Reshaping an antibody interface against a bacterial cold-shock domain

Exposed phenylalanines, ringed by lysines and glutamates, pose a mixed chemical problem: a binder has to meet an oily surface and charges of both signs within one small area. Here that site belongs to a bacterial cold-shock domain (CSD) protein, and the binder is an antibody Fv. Every structure and outcome below is a prediction, with no binding measurement behind it.

Target sequence: MAKSKGTVKFFNSQKGFGFITPDSGGKELFVHVNSLEGGTVSLSEGQKVEYDEEEGRKGPEAKNVQGL

Starting design: VH: QVQLVQSGAEVKKPGASVKVSCKASGYTFTDYIMNWMRQAPGQGLEWMGWILVSYDLTTYADKFQGRVTFTLDTSISTAYMELSRLRSDDTAVYYCARTDQRNPYSGPIDIWGQGTLVTVSS VL: DVVMTQSPLSLPVTLGQPASISCRSSQSLLNDRGVELLHWYLQKPGQSPQLLIYEASKRASGVPDRFSGSGSGTDFTLKISRVEAEDVGVYYCMQTVNVTRTFGQGTKLEIK

A model of the two together, with the target as the first chain:
């Protein structure tokens, strides 16, 4: 099962959220710090990641996010 | 019809605070980001920050950090901007305007409120 | 912050003549998908700004085809093929490449 890939466009470490631009195209995707894998607490702008796209209570989100 | 309707003009003294409201209609309020801009008389546009409506998460421009607060009342589709410790150079027209939340980096600001004049004078 | 620089700042034009406005950015506005994240707004006298052109070259709904945008990277141009009286106002470029939005200083278009 292949995960989605994208690039981190923004991450606010203090508030624990950011946005990912999917490699496959489409709209930018919200990511919460609680969805980062491996105890990661932050992401860097420009970082390549893989993730699952899931529908959350407040809309679609990136889940199980990890660096490539 | 998509529309953002702002509260009326305000006159304030230095040191006071002002709270501007922005009521949305004709679209799903939580699907969009609300931006706030201002424009001093005869001057250009200045972005103050945004609030991700569905997440109630804010980003403020550095210049306004510590003086501005964005809040929401989603039950009435209304956003608020409060600016504290007002100075004469805060005299401006303040605008709310939306961006599609699914394109926060790439999306333009597309619909603007009518503006709210805030005058700060002694 | 991305600095946006417009020229000219004042643009007197005779009705029916073309007009051209330049916007330069301090860094590239091209995203990972080849999209130029540069947008143009018109603020008519006494009104709120309105979106004219998005993503450098796409006209917003209801915008006449006499308006066109072009450019790439850091250098962008808005053109009006034949200026009409309703085109009077201040034109702004704005970037969305970063979370912090920045506007150019504006170009005031007037009929002379």
């Amino acid at each position: 099962m292949a995960k989605s890939k994208g690039t981190v466009k923004f991450f606010n470490s203090q508030k624990g959220f950011g946005f990912i631009t999917p490699d496959s195209g489409g709209k930018e995707l919200f990511v919460h710090v609680n969805s980062l894998e491996g105890g990661t607490v932050s992401l860097s702008e420009g970082q390549k990641v893989e993730y699952d796209e899931e529908e959350g209570r407040k809309g679609p989100e990136a889940k199980n996010v990890q660096g490539l | 019809q998509v529309q953002l309707v702002q509260s009326g003009a305000e006159v304030k003294k230095p040191g006071a605070s002002v709270k501007v409201s922005c009521k949305a209609s004709g679209y799903t309020f939580t699907d969009y980001i609300m931006n706030w801009m201002r424009q001093a008389p005869g001057q250009g546009l200045e972005w103050m920050g945004w609030i991700l409506v569905s997440y109630d998460l804010t980003t403020y421009a550095d210049k306004f950090q510590g003086r501005v607060t964005f809040t929401l009342d989603t039950s009435i589709s209304t956003a608020y901007m409060e600016l504290s410790r007002l100075r004469s150079d805060d005299t401006a027209v303040y605008y709310c305007a939306r961006t599609d939340q699914r394109n926060p980096y790439s999306g333009p600001i597309d619909i603007w409120g009518q503006g709210t004049l805030v005058t700060v004078s002694s | 912050d991305v600095v946006m620089t417009q020229s000219p700042l004042s643009l007197p034009v005779t009705l029916g003549q073309p007009a051209s406005i330049s916007c330069r950015s301090s860094q590239s506005l091209l995203n990972d998908r080849g999209v130029e994240l540069l947008h143009w707004y018109l603020q008519k006298p006494g009104q709120s700004p309105q979106l004219l052109i998005y993503e450098a070259s796409k006209r917003a709904s209801g915008v006449p085809d006499r308006f066109s945008g072009s450019g790439s990277g850091t250098d962008f141009t808005l053109k009006i093929s034949r200026v009409e009286a309703e085109d009077v106002g201040v034109y702004y470029c704005m970037q969305t490449v970063n979370v912090t939005r920045t506007f150019g200083q504006g170009t005031k278009l007037e009929i002379k």

Binder residues carry H: for the heavy chain or L: for the light chain, while target residues have no prefix. Numbering is sequential along each chain. Each trial is compared with the parent, the best design so far.

Trial 1 makes H:L52K and H:Y55S, and the modelled interaction gets much weaker. In the parent's CDR-H2, H:L52 rests against F17, F19 and F30, while H:Y55 touches F30 and K58 and hydrogen-bonds to E61. The variant has no reliable pose, but a charge among the phenylalanines and the loss of a ring are both plausible costs.

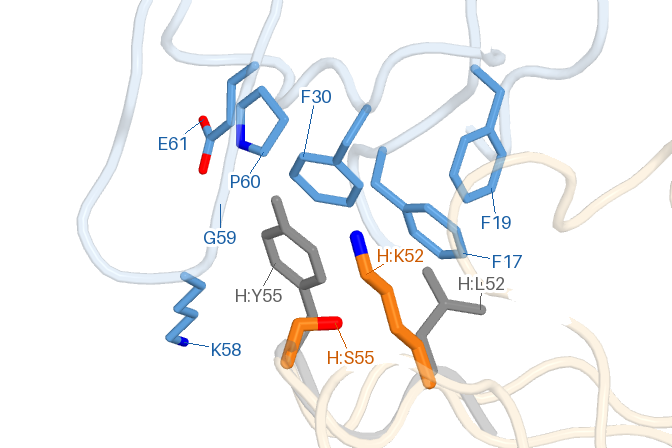
H:L52K and H:Y55S on the parent's pose near F17, F19, F30 and E61, with old side chains gray, new ones orange and target residues blue. Throughout, dashed lines are the polar contacts of just the one model drawn; the description keeps to bonds found in a majority of the models.

Trial 2 combines H:S54D, L:R33S and L:V99Y, giving a weaker modelled interaction. L:R33 in CDR-L1 lies against T21 and G25 and hydrogen-bonds to the backbone of P22 and G26. L:V99 touches F10, and H:S54 grazes K58. Serine may lack the arginine's reach, though the new contacts are uncertain.

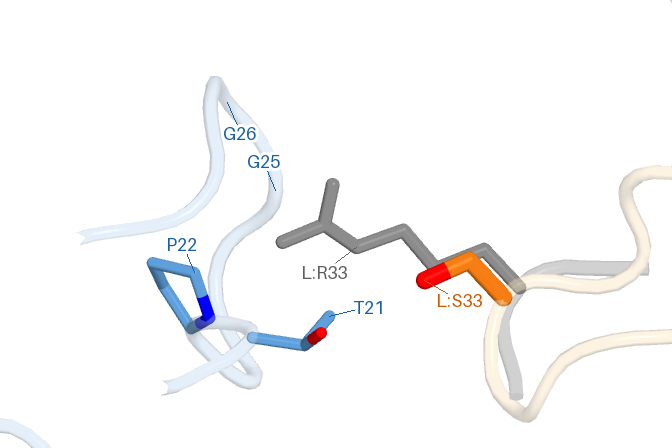
L:R33S on the parent's pose beside T21, P22, G25 and G26.

With H:Y105H and L:R33Q, trial 3 weakens the modelled interaction. H:Y105 in CDR-H3 covers K9, F10 and F19 and hydrogen-bonds to the K9 backbone. Histidine offers less nonpolar surface and glutamine fewer hydrogen-bond donors, but the variant cannot be placed well enough to check either explanation.

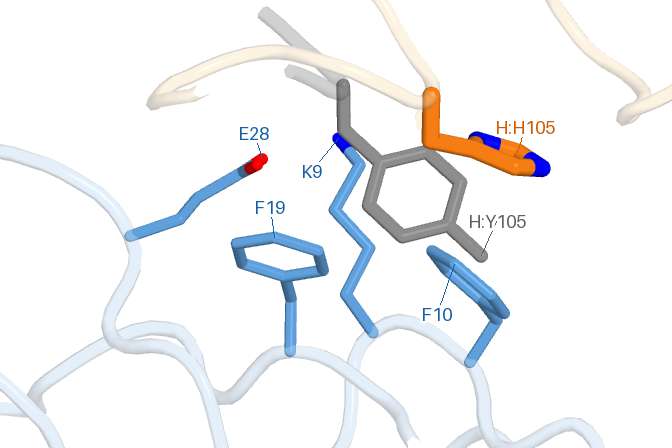
H:Y105H beside K9, F10, F19 and E28.

Trial 4 introduces H:L57V and H:P104N, and the modelled interaction weakens. H:L57 contacts F17 and F30, and H:P104 contacts F19 and E28. No dependable pose emerges; a shorter side chain and a more flexible, polar loop could both cover the rings less well.

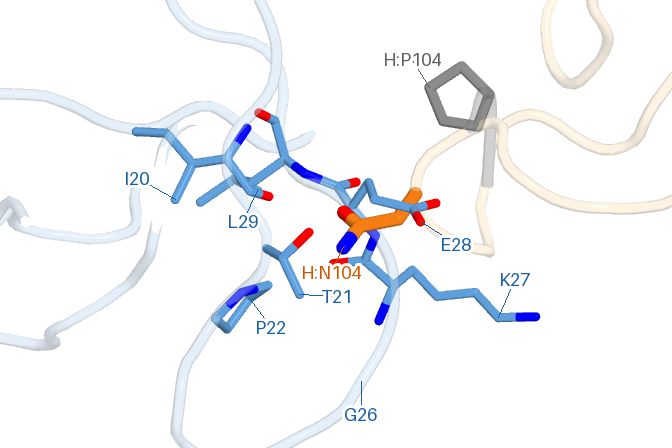
H:P104N on the parent's pose near T21, K27 and E28.

In trial 5, H:S54R, H:Y55F and H:Y105R leave the modelled interaction much weaker. Phenylalanine lacks the hydroxyl that bonds to E61, and the arginines replace neighbours of K58 and K9. Charge repulsion is possible, although the geometry is unresolved.

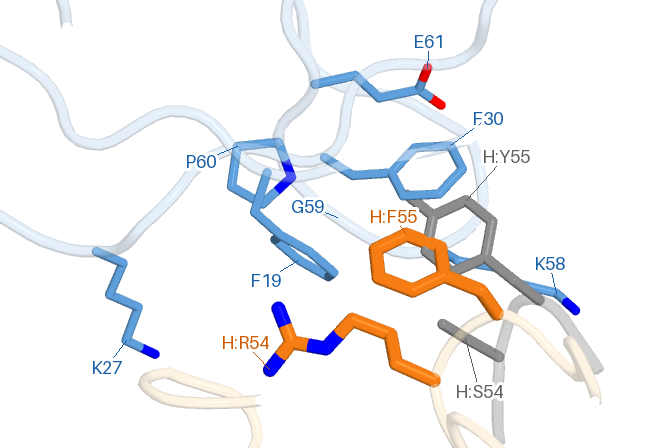
H:Y55F and H:S54R near F30, K58 and E61.

Trial 6 makes H:Y105W and L:R33N, and the modelled interaction gets stronger. Tryptophan keeps K9 and F10 and adds E28, but gives up F19 and the backbone hydrogen bond. Asparagine retains only the G25 contact and the G26 backbone bond, and H:P104 leaves E28. These contacts do not readily explain the gain. Both changes enter the parent.

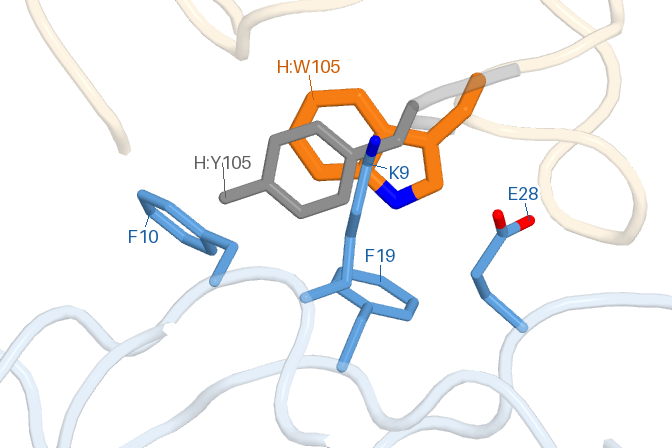
H:Y105W beside K9, F10, F19 and E28.

Trial 7 pairs H:Y55K with H:N103E, for a much weaker modelled interaction. Both look complementary on paper, since H:Y55 meets E61 and H:N103 meets K27. Yet the variant finds no clear pose, perhaps because exposed charge pairs cannot repay the loss of ring contact with F30.

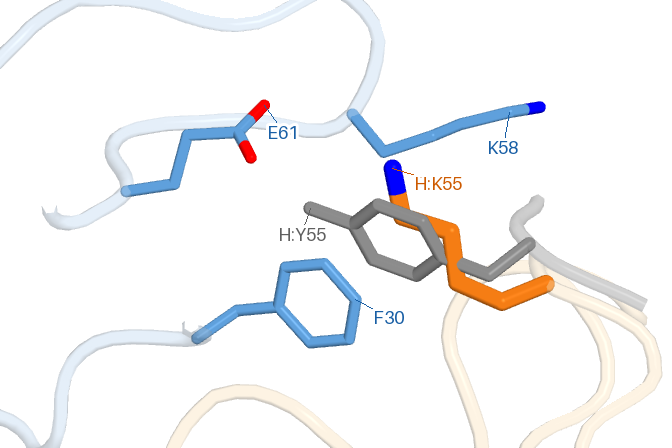
H:Y55K beside F30, K58 and E61.

Under H:N103E and L:N33Y, in trial 8, the modelled interaction weakens sharply. Tyrosine may crowd the G25–G26 turn where asparagine fits, though no trustworthy pose shows this. H:N103E, shared with trial 7, is also suspect.

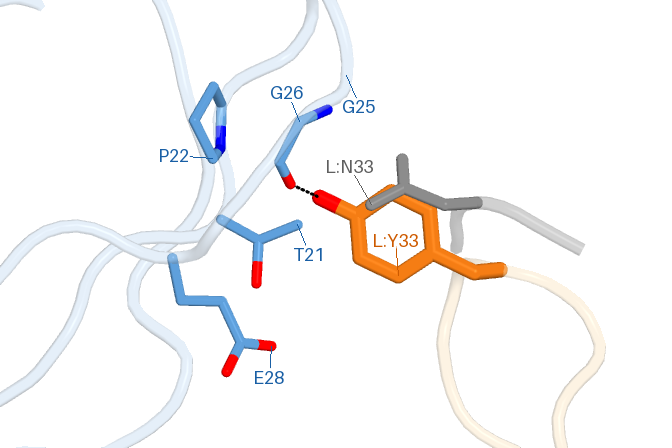
L:N33Y near T21, P22, G25 and G26.

Trial 9 brings H:S54A and H:W105F, which strengthen the modelled interaction. Alanine touches K58 as serine did. Phenylalanine keeps K9, F10 and E28 while recovering F19, and H:P104 returns to E28. The smaller ring may seat the loop better, although alanine could share the credit. Both changes are carried forward.

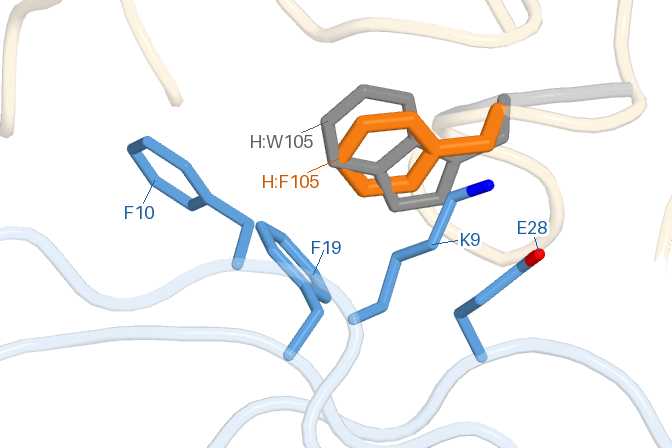
H:W105F beside K9, F10, F19 and E28.

Trial 10 tests H:A54Q and H:F105R, and the modelled interaction becomes much weaker. A larger polar group replaces the methyl beside K58, and a positive charge replaces the ring against K9, F10 and F19. The pose is uncertain, but together with trial 5 this suggests that arginine suits H:105 poorly.

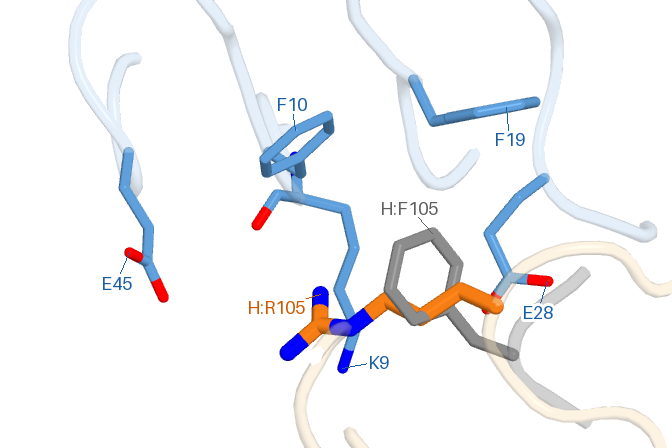
H:F105R on the parent's pose near K9, F10, F19 and E28.

In trial 11, H:R102W and H:P104K yield a weaker modelled interaction. H:R102 forms a salt bridge with E55 and touches P60, whereas tryptophan lies against K27. Lysine loses the proline's contact with F19. The loop gains hydrogen bonds to E28 but loses one from H:Q101 to the K58 backbone, apparently a poor exchange overall.

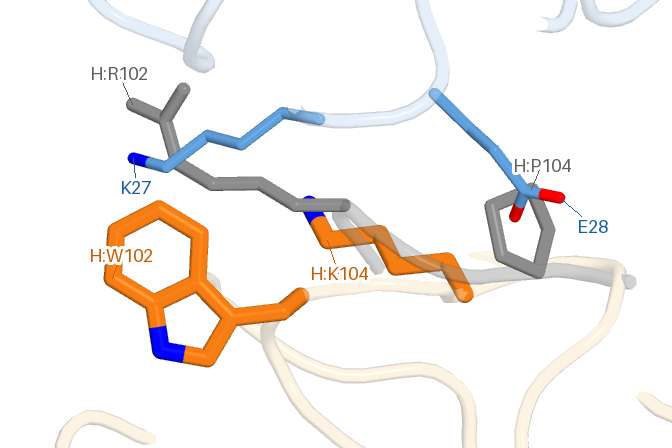
H:R102W and H:P104K near K27 and E28, with the parent laid onto the new pose.

Trial 12 combines H:T99H, H:N103S and L:N98R, and the modelled interaction grows stronger. Serine hydrogen-bonds to K27, which asparagine only touched, while H:W50 gains F19 and H:P104 leaves E28. The new contacts may help, but none is isolated. H:99 has no persistent target contact before or after, and L:R98 brings a like charge near K9, normally a cost. All three changes join the parent.

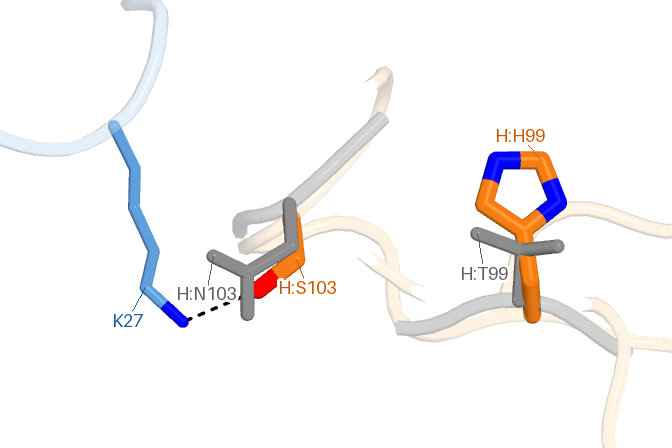
H:N103S and H:T99H, shown with K27.

With H:R102G, H:S103N and L:L37I, trial 13 leaves the modelled interaction essentially unchanged. The E55 salt bridge and K27 hydrogen bond give way to glancing contacts, H:F105 regains a contact with F10 that the parent lacks, and L:37 stays off the target. Those polar links therefore seem replaceable. The parent is retained.

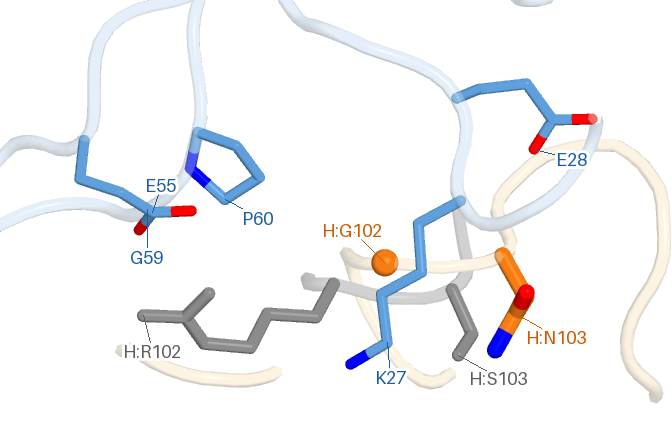
H:R102G and H:S103N near K27, E28, E55 and P60.

Trial 14 makes H:L52I, H:Y55R and H:L57V, and the modelled interaction gets weaker. Arginine keeps F30 and K58, forms a salt bridge with E61, and bonds to the backbone of K58, G59 and P60. However, isoleucine loses F17 and valine loses F30. Extra polar bonds apparently do not make up for thinner coverage of the rings.

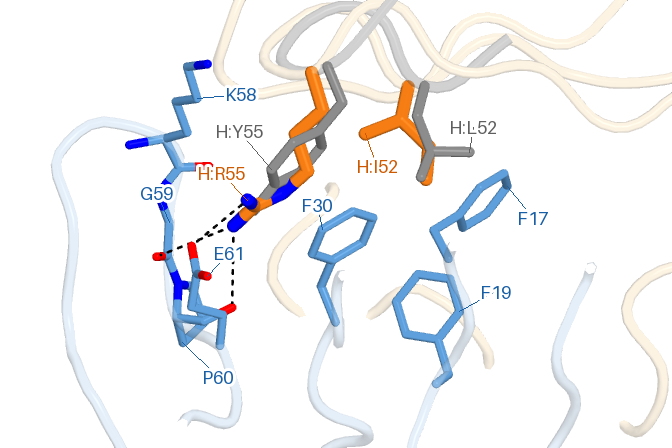
H:Y55R and H:L52I near F17, F19, F30, K58 and E61.

In trial 15, H:Y55R, H:L57E and L:V99I greatly weaken the modelled interaction. Arginine again pairs with E61, and isoleucine preserves the F10 contact. Glutamate touches F17 but loses F30, and H:L52 loses F17. Placing a carboxylate against an aromatic surface is a likely penalty, which small gains in CDR-H3 do not appear to offset.

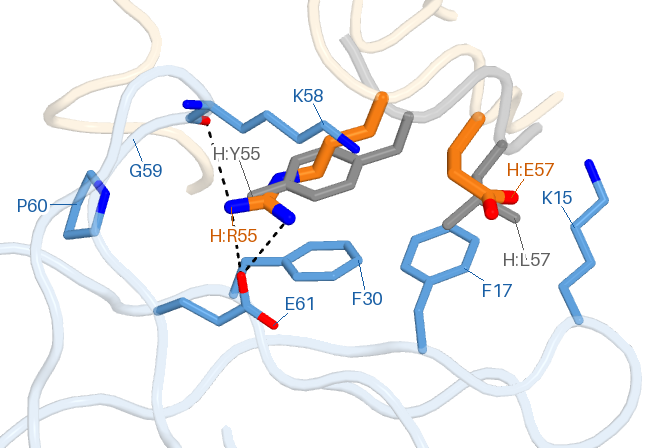
H:Y55R and H:L57E near K15, F17, F30 and E61.

Trial 16 pairs H:F105Y with H:G107N, and the modelled interaction is much weaker. H:F105 meets K9, F19 and E28, while H:G107 has no lasting target contact. The variant's placement is unclear. Since tyrosine fitted in the starting design, losing glycine may distort the loop, though the hydroxyl could also matter.

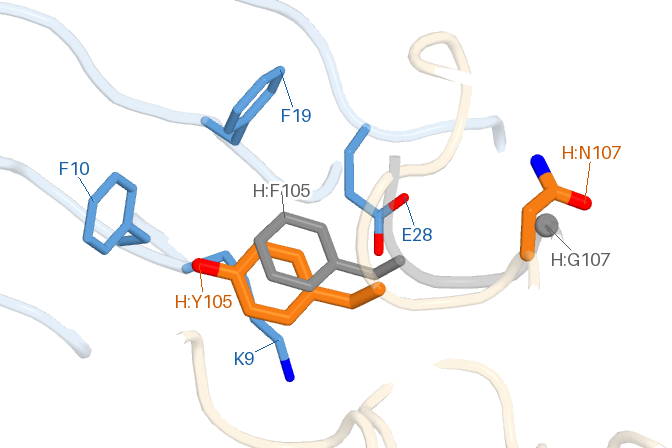
H:F105Y and H:G107N near K9, F10, F19 and E28.

The best design comes from trial 12. It carries H:S54A, H:T99H, H:N103S, H:Y105F, L:R33N and L:N98R, with a confidently predicted interface and a much stronger modelled interaction than the start.

Final design: VH: QVQLVQSGAEVKKPGASVKVSCKASGYTFTDYIMNWMRQAPGQGLEWMGWILVAYDLTTYADKFQGRVTFTLDTSISTAYMELSRLRSDDTAVYYCARHDQRSPFSGPIDIWGQGTLVTVSS VL: DVVMTQSPLSLPVTLGQPASISCRSSQSLLNDNGVELLHWYLQKPGQSPQLLIYEASKRASGVPDRFSGSGSGTDFTLKISRVEAEDVGVYYCMQTVRVTRTFGQGTKLEIK

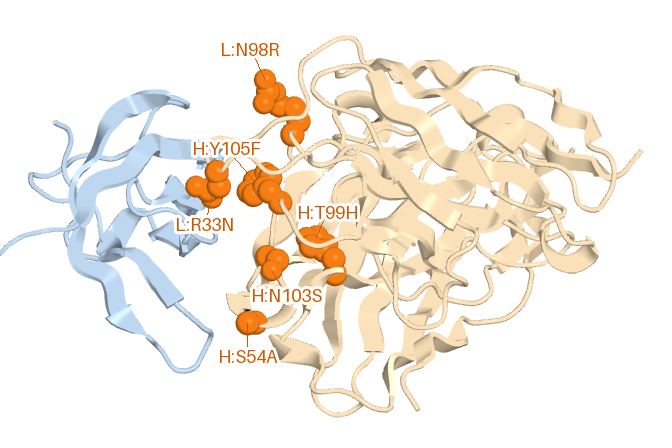
The final complex, with the target pale blue, the binder pale orange and side chains that differ from the start as orange spheres.

The predictions favor nonpolar coverage of the target's phenylalanines: leucines at H:52 and H:57 over F17 and F30, H:W50, H:P104 and H:F105 around F19, and L:V99 on F10. Tyrosine at H:55 serves both kinds of chemistry, with its ring on F30 and its hydroxyl at E61.

At the rim they favor compact, neutral residues: alanine at H:54 beside K58, serine at H:103 for K27, and asparagine at L:33 for the G26 backbone. The salt bridge to E55 appears optional. They disfavor new charges over the aromatic patch, shorter or beta-branched replacements for the leucines, and possibly loss of H:G107. Because every trial combines changes, each single-position preference remains an inference.